User: The target is a DUF1330 domain-containing protein from Pseudomonadota: MNNPALFVAEFEISDAEGMTPYLTQIGATLEPFGGRLVSLDHNVVSLEGDTVKGGMAVIAFDDMEKAQAWYHSAAYQAIIPIRQKAARTRAYIIDGLAQ

The starting binder is a nanobody: EVQLLESGGGEVQPGGSLRLSCAASGFSFSLSILSWYRQAPGKQREWVSTIWSGGGTYYAESVKGRFTISRDNAKNTLYLQMSSLRAEDTAVYYCAAIDLGPFLRPGGRGEPKEYWGQGTLVTVKP

This is the structural model for those sequences.
């Protein structure tokens, strides 16, 4: 049994139109690795600690190896510049518990 | 059938106000990123404003402080409240959607779909 993994990104968009090519292409980069969008929302309720600015995305993978392979894949790396030009992002992958 | 139908355009004096609506059906409106674009005669279409499913809003610099984008998920309707209108705001205004519903469905069906309306004309008199 592999532990599930979550790619988590906090994003502040500075160029909303510039994000469109990334949004329309990211699905194809995820498919070979089984990545599934879990959440994509600006409606973030801050409860404790520093406030999340902007929005958040959560993408699930079957395991940490799949998540990291996706992130470093040629296909995803090719579209990262589009996102980085249009948004400031803090991203990380967290490991889940075995089921 | 997907439908995006703009309304509320018309003729207005400089400094005036208009409210545009975009009635939507046939896709997952509440899971969509929604935008307004405009195109003046003989010019390229330009982005105006975007609202995300959770309510995050973004505006082109040329309209910031004068235009307000909003959505009503219960009525499947996107709005653009335009104030302090200027002659350079004259254009056909289009609503557009990126439907994330297909991306979120069980079974891994992947691609977000982009849809466009037919436009509504806004004329600000010189």
């Amino acid at each position: 049994m592999n532990n599930p993994a979550l790619f988590v990104a906090e994003f502040e968009i500075s160029d909303a139109e510039g994000m469109t090519p990334y949004l329309t292409q990211i699905g194809a980069t995820l498919e070979p690795f089984g990545g599934r969008l879990v959440s994509l929302d600006h409606n973030v309720v801050s409860l404790e600690g520093d406030t999340v600015k902007g929005g958040m995305a959560v993408i699930a993978f079957d395991d940490m190896e799949k998540a990291q392979a996706w992130y470093h894949s040629a296909a995803y790396q090719a579209i990262i510049p589009i996102r980085q030009k249009a948004a400031r992002t803090r991203a990380y992958i967290i490991d889940g518990l075995a089921q | 059938e997907v439908q995006l139908l703009e309304s509320g355009g018309g003729e207005v004096q400089p400094g005036g106000s208009l409210r545009l609506s975009c009635a939507a059906s046939g896709f997952s409106f509440s899971l969509s990123i929604l935008s307004w674009y405009r195109q003046a005669p003989g010019k390229q279409r330009e982005w105006v404003s975007t609202i995300w499913s959770g309510g995050g809003t973004y505006y082109a610099e040329s309209v910031k402080g004068r235009f307000t984008i909003s959505r009503d998920n219960a009525k499947n309707t996107l709005y653009l409240q335009m104030s302090s209108l200027r002659a350079e705001d004259t254009a056909v205004y289009y609503c557009a959607a990126i439907d994330l519903g297909p991306f979120l469905r069980p079974g891994g069906r992947g691609e977000p779909k982009e849809y466009w309306g037919q436009g509504t004309l806004v004329t600000v008199k010189p």

Where do they meet?

Model: The site spans a helical stretch of the target from Ala16 to Glu31, strand residues including Phe11, Ile13, Leu37 and Leu40, and loop residues such as His42 and Asn43. The nanobody reaches it mainly through its CDR2 and CDR3 loops. Numbering runs sequentially along each chain, without an antibody scheme. All structures and outcomes here are predicted by computation, not measured in a laboratory.

User: What does Tyr58Ile do in the binder's CDR2?

Model: It ranks worse than the start. Tyr58 lies against target Ile13, Ala16 and His42 and hydrogen-bonds to that histidine. The isoleucine variant cannot be placed reliably, so it is only an inference that a short, branched side chain covers this patch less well than a ring.

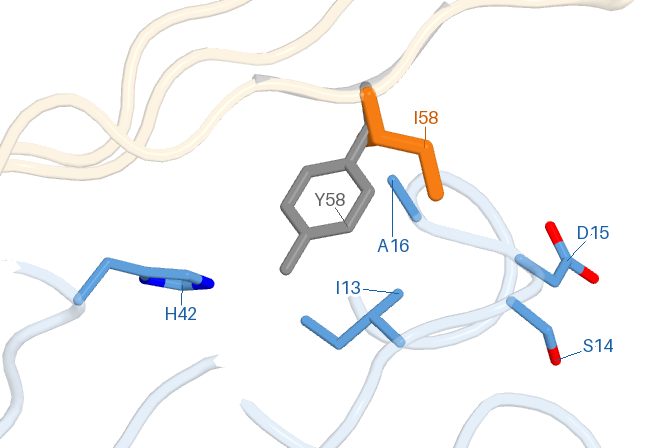
Tyr58Ile overlaid on the earlier pose near target Ile13, Ala16 and His42, with the old side chain gray, the new one orange and target residues blue. In every panel, a dashed line is a polar contact in that particular model; the text goes by what most predictions agree on, which may be fewer bonds.

User: And Tyr58Arg?

Model: That ranks far worse. Its placement is uncertain too, but a flexible, charged side chain plausibly suits the nonpolar target Ile13 and Ala16 poorly.

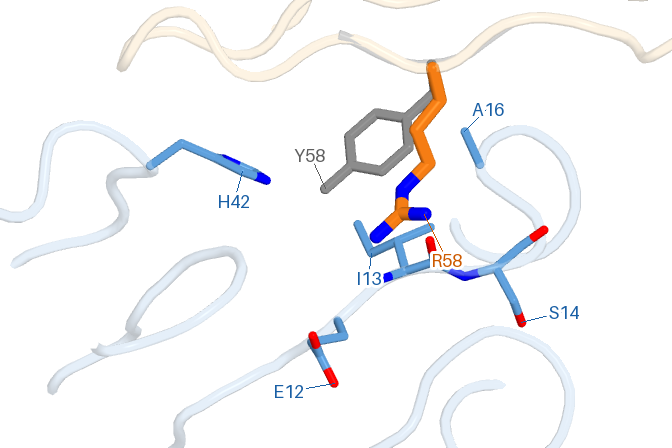
Tyr58Arg overlaid on the earlier pose near target Ile13, Ala16 and His42.

User: What about Trp52Asn, in the same loop?

Model: It is predicted to diminish binding sharply. Trp52 spreads across target Phe11, Ile13, Leu23, Leu40 and His42. No dependable arrangement emerges with asparagine, which is probably too small and polar for this largely hydrophobic surface.

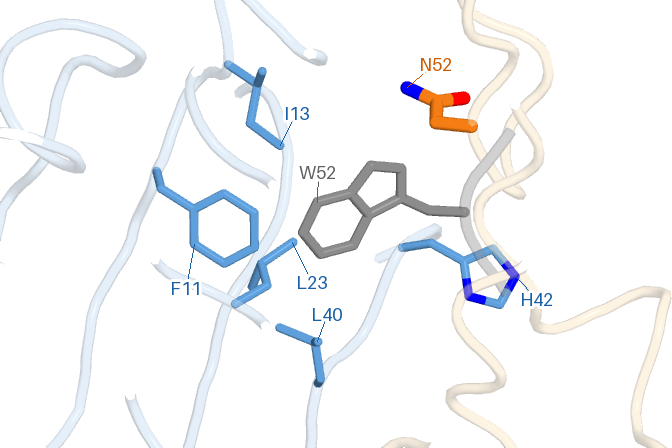
Trp52Asn with target Phe11, Ile13, Leu23, Leu40 and His42.

User: How does Gly54Ser fare?

Model: It ranks about the same, so the start remains the running best. Gly54 only grazes target Asp41, His42 and Asn43. Serine rests against the first two and hydrogen-bonds with His42 and Asn43. These bonds may merely replace ones made with water.

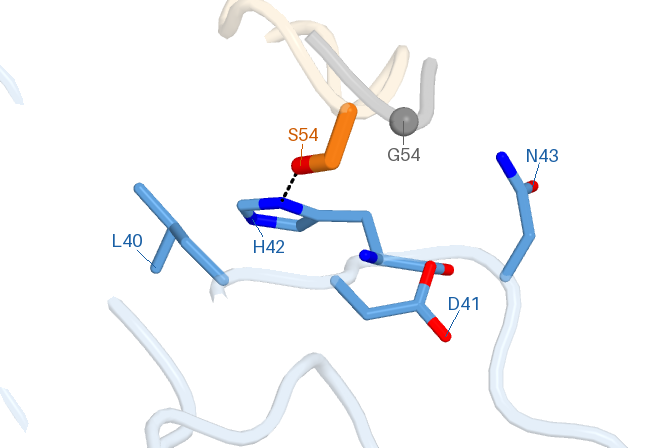
Gly54Ser with target Asp41, His42 and Asn43.

User: What happens with Phe103Leu in CDR3?

Model: It ranks far better and becomes the running best. Phenylalanine touches target Gly27 and Leu37. Leucine gives up Gly27, keeps Leu37 and forms a backbone-to-backbone hydrogen bond with it, while binder Trp52 gains contact with target Met19. A smaller hydrophobic side chain may let the loop settle against the strand.

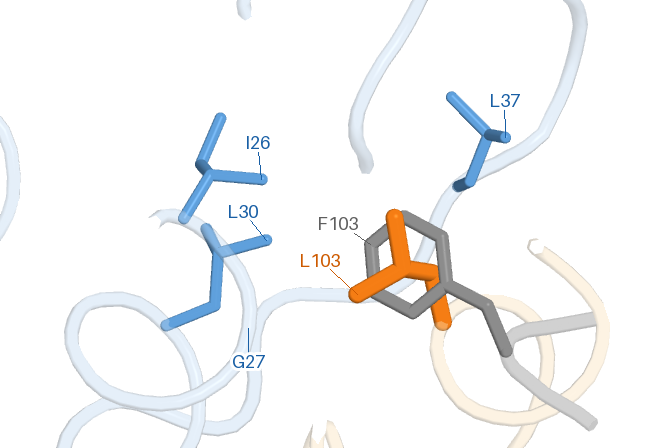
Phe103Leu with target Ile26, Gly27, Leu30 and Leu37.

User: On that background, what does Ile33Val do in CDR1?

Model: It is expected to help and is carried forward. Both side chains touch target Leu23, so the contacts do not explain the gain. Valine keeps the branched, nonpolar character with one carbon fewer.

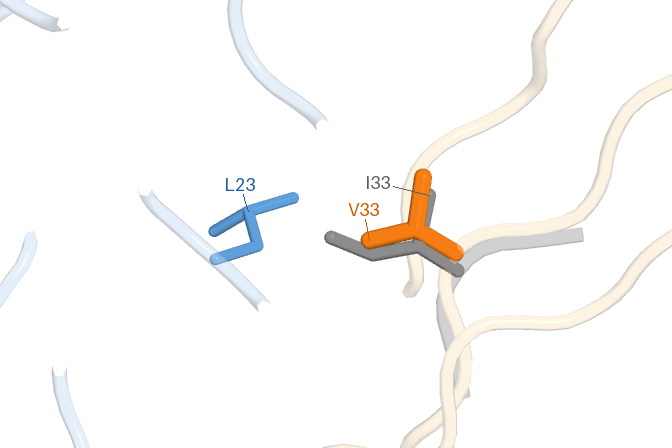
Ile33Val with target Leu23.

User: How about Leu103Gln?

Model: This edit is expected to hurt badly. In the running best, Leu103 nestles against target Ile26 and Leu37. Glutamine keeps the backbone bond to Leu37 but leans on Gly27 instead. Binder Ile98 gains target Thr24, and binder Pro106 loses target Arg36. Since the bond survives, leucine's hydrophobic fit appears to matter in its own right.

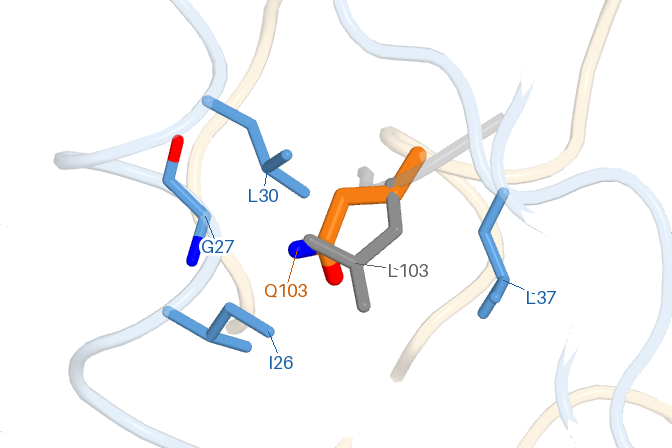
Leu103Gln with target Ile26, Gly27, Leu30 and Leu37.

User: And Pro106Ala, further along CDR3?

Model: The ranking hardly moves, and proline stays. Its contact with target Arg36 gives way to an alanine contact with target Gly34, suggesting that the rigid ring is not essential here.

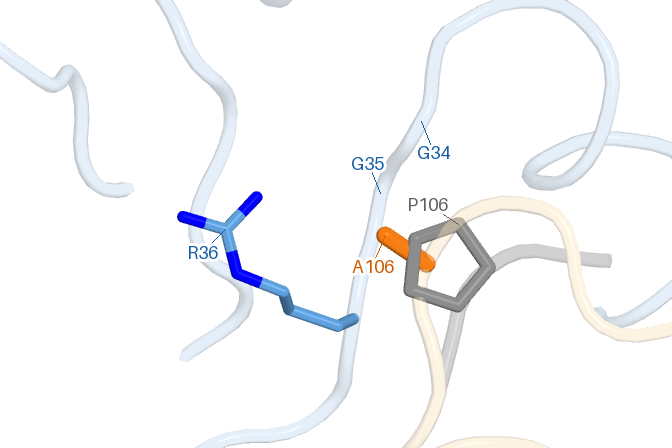
Pro106Ala with target Gly34, Gly35 and Arg36.

User: What does Gly54Asn do?

Model: It ranks about level with the running best and is not kept. Glycine's backbone already hydrogen-bonds to target Asn43 in this design. Asparagine retains that bond, touches target Leu40 and bonds to the backbones of Leu40 and His42. As with serine, extra polar contacts bring no predicted benefit.

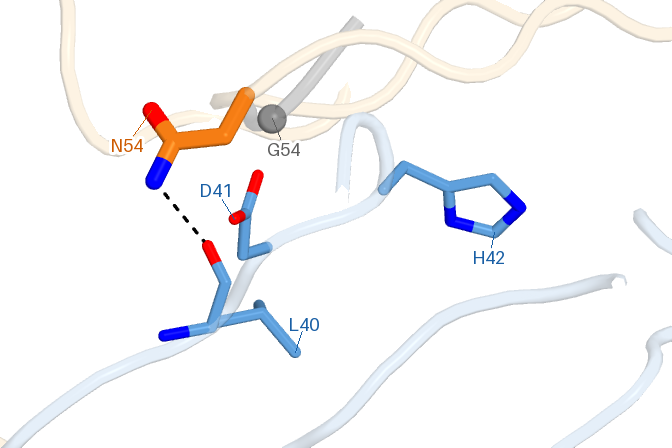
Gly54Asn with target Leu40, Asp41 and His42.

User: How does the trial of Tyr58Lys turn out?

Model: Binding is predicted to diminish greatly. Tyrosine still covers target Ile13, Ala16 and His42, whereas the lysine variant has no trustworthy bound structure. Like arginine, it presumably puts charge where a flat, nonpolar face fits better.

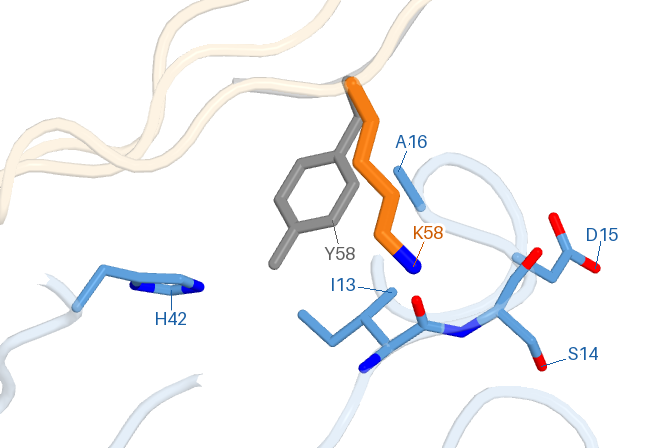
Tyr58Lys overlaid on the earlier pose near target Ile13, Ala16 and His42.

User: What about Arg105Ser in CDR3?

Model: Predicted binding is essentially unchanged, so arginine remains. Neither residue makes lasting contact with the target, which probably explains why size and charge matter little here.

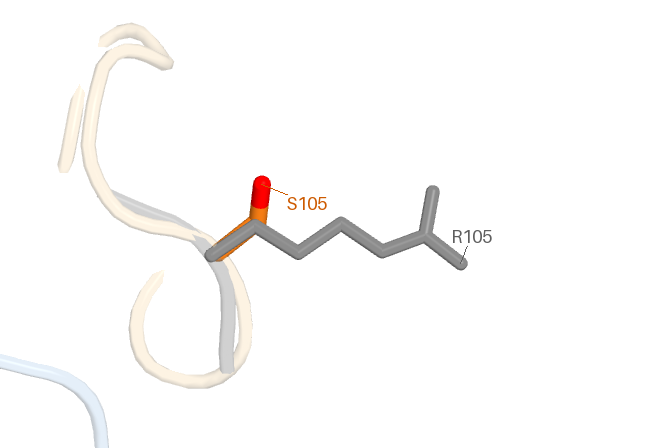
Arg105Ser, with no target residue near enough to draw.

User: And Tyr58Phe?

Model: It ranks about the same, and tyrosine is retained. Phenylalanine still lies against target Ile13 and Ala16 but loses both the contact and the hydrogen bond with His42. Set beside the isoleucine, arginine and lysine results, this suggests that the aromatic ring does the work and the hydroxyl is dispensable.

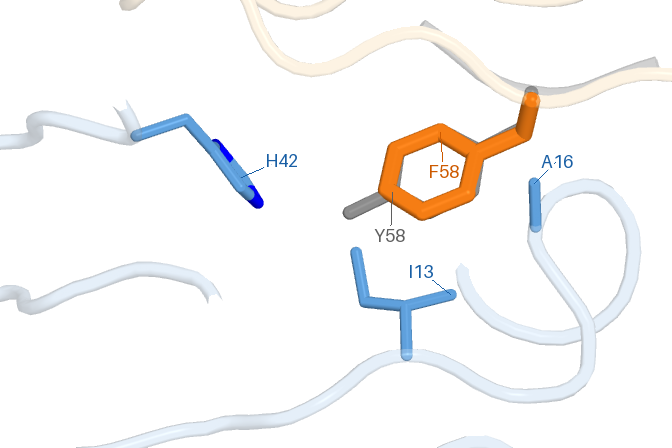
Tyr58Phe with target Ile13, Ala16 and His42.

User: What does Ser53Ile do in CDR2?

Model: It is predicted to boost binding and joins the running best. Ser53 hydrogen-bonds to the backbone of target Leu40 in the starting design, but by this trial it only brushes that residue. Isoleucine sits against Leu40, and pairing two hydrophobic side chains is a likely source of the gain.

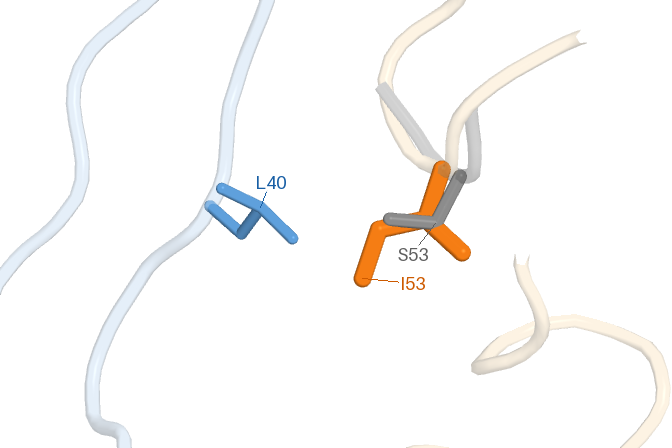
Ser53Ile with target Leu40.

User: How does Gly108Pro fare in CDR3?

Model: It makes no clear difference to the ranking, so glycine stays. Gly108 has no stable target contact. Proline just reaches target Glu31, while binder Glu111 loses its contact with target Ala28. Stiffening the loop here seems to offer little.

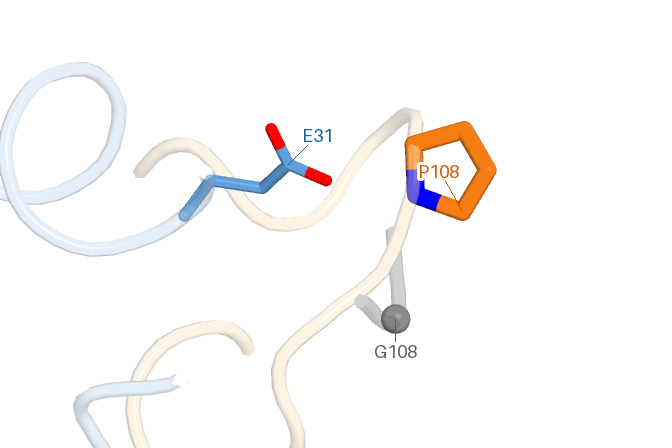
Gly108Pro near target Glu31, with the old binder overlaid on the new pose.

User: What about Leu103Arg?

Model: That ranks far worse. Leucine's contact and backbone bond with target Leu37 both disappear. Arginine instead touches target Gly27 and forms a salt bridge with Glu31, and binder Tyr58 gains contact with target His42. The charge pair apparently cannot make up for losing the hold on the strand.

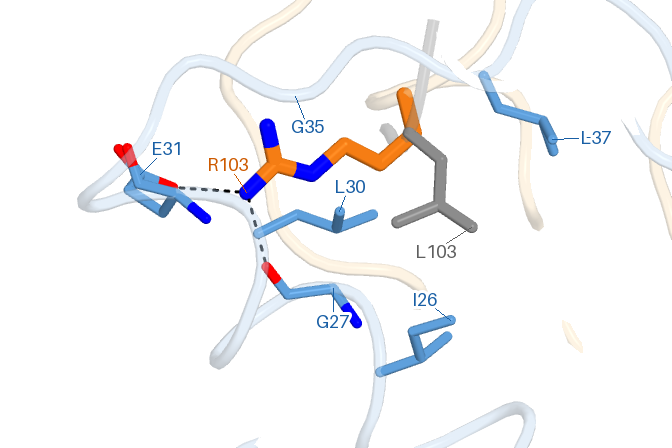
Leu103Arg with target Gly27, Glu31 and Leu37.

User: And Trp52Met?

Model: It is expected to hurt, and tryptophan stays. Trp52 reaches target Phe11, Ile13, Met19, Leu23, Leu40 and His42, whereas methionine keeps only Ile13. Binder Val33 also loses target Leu23. Together with the asparagine result, this implies that the position needs breadth as well as hydrophobicity.

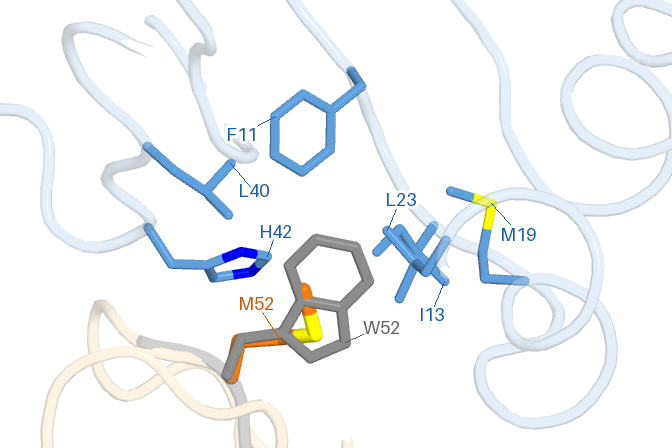
Trp52Met with target Phe11, Ile13, Met19, Leu23, Leu40 and His42.

User: Which design ranks best overall?

Model: The one carrying Ile33Val + Ser53Ile + Phe103Leu, which ranks far better than the start and has a confidently predicted interface. Its sequence is: EVQLLESGGGEVQPGGSLRLSCAASGFSFSLSVLSWYRQAPGKQREWVSTIWIGGGTYYAESVKGRFTISRDNAKNTLYLQMSSLRAEDTAVYYCAAIDLGPLLRPGGRGEPKEYWGQGTLVTVKP

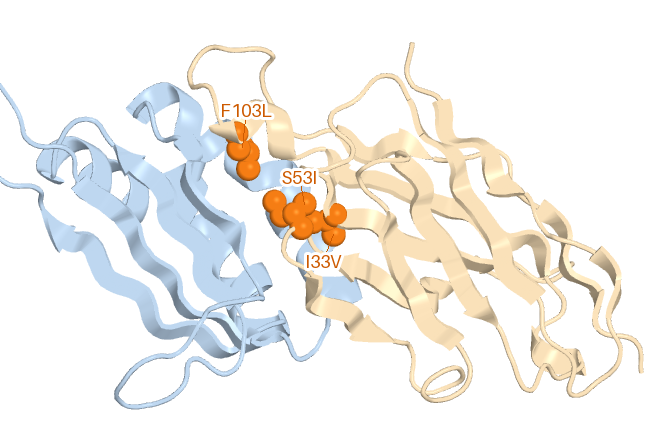
The whole final complex, with the target pale blue, the binder pale orange and the side chains from Ile33Val + Ser53Ile + Phe103Leu as orange spheres.

User: What does this target want from a binder?

Model: The predictions favor hydrophobic side chains sized to each patch. Binder position 52 calls for a broad tryptophan bridging the target's strand and helical residues, and position 58 for an aromatic ring, tyrosine or phenylalanine, over target Ile13 and Ala16. Leucine is preferred at binder position 103, meeting target Leu37 with both side chain and backbone. Binder Ile53 suits target Leu40, and binder Val33 suits target Leu23. The binder's Trp47, Ile98 and Leu104 also line the modelled interface, though no trial tests them.

The changes to avoid are smaller side chains at binder position 52, nonaromatic and especially positively charged ones at 58, and polar, charged or bulkier ones at 103. Binder positions 54, 105, 106 and 108 tolerate the edits tried without gaining from them. An added hydrogen bond or salt bridge is not enough to improve predicted binding here, particularly when it displaces a well-fitted nonpolar contact.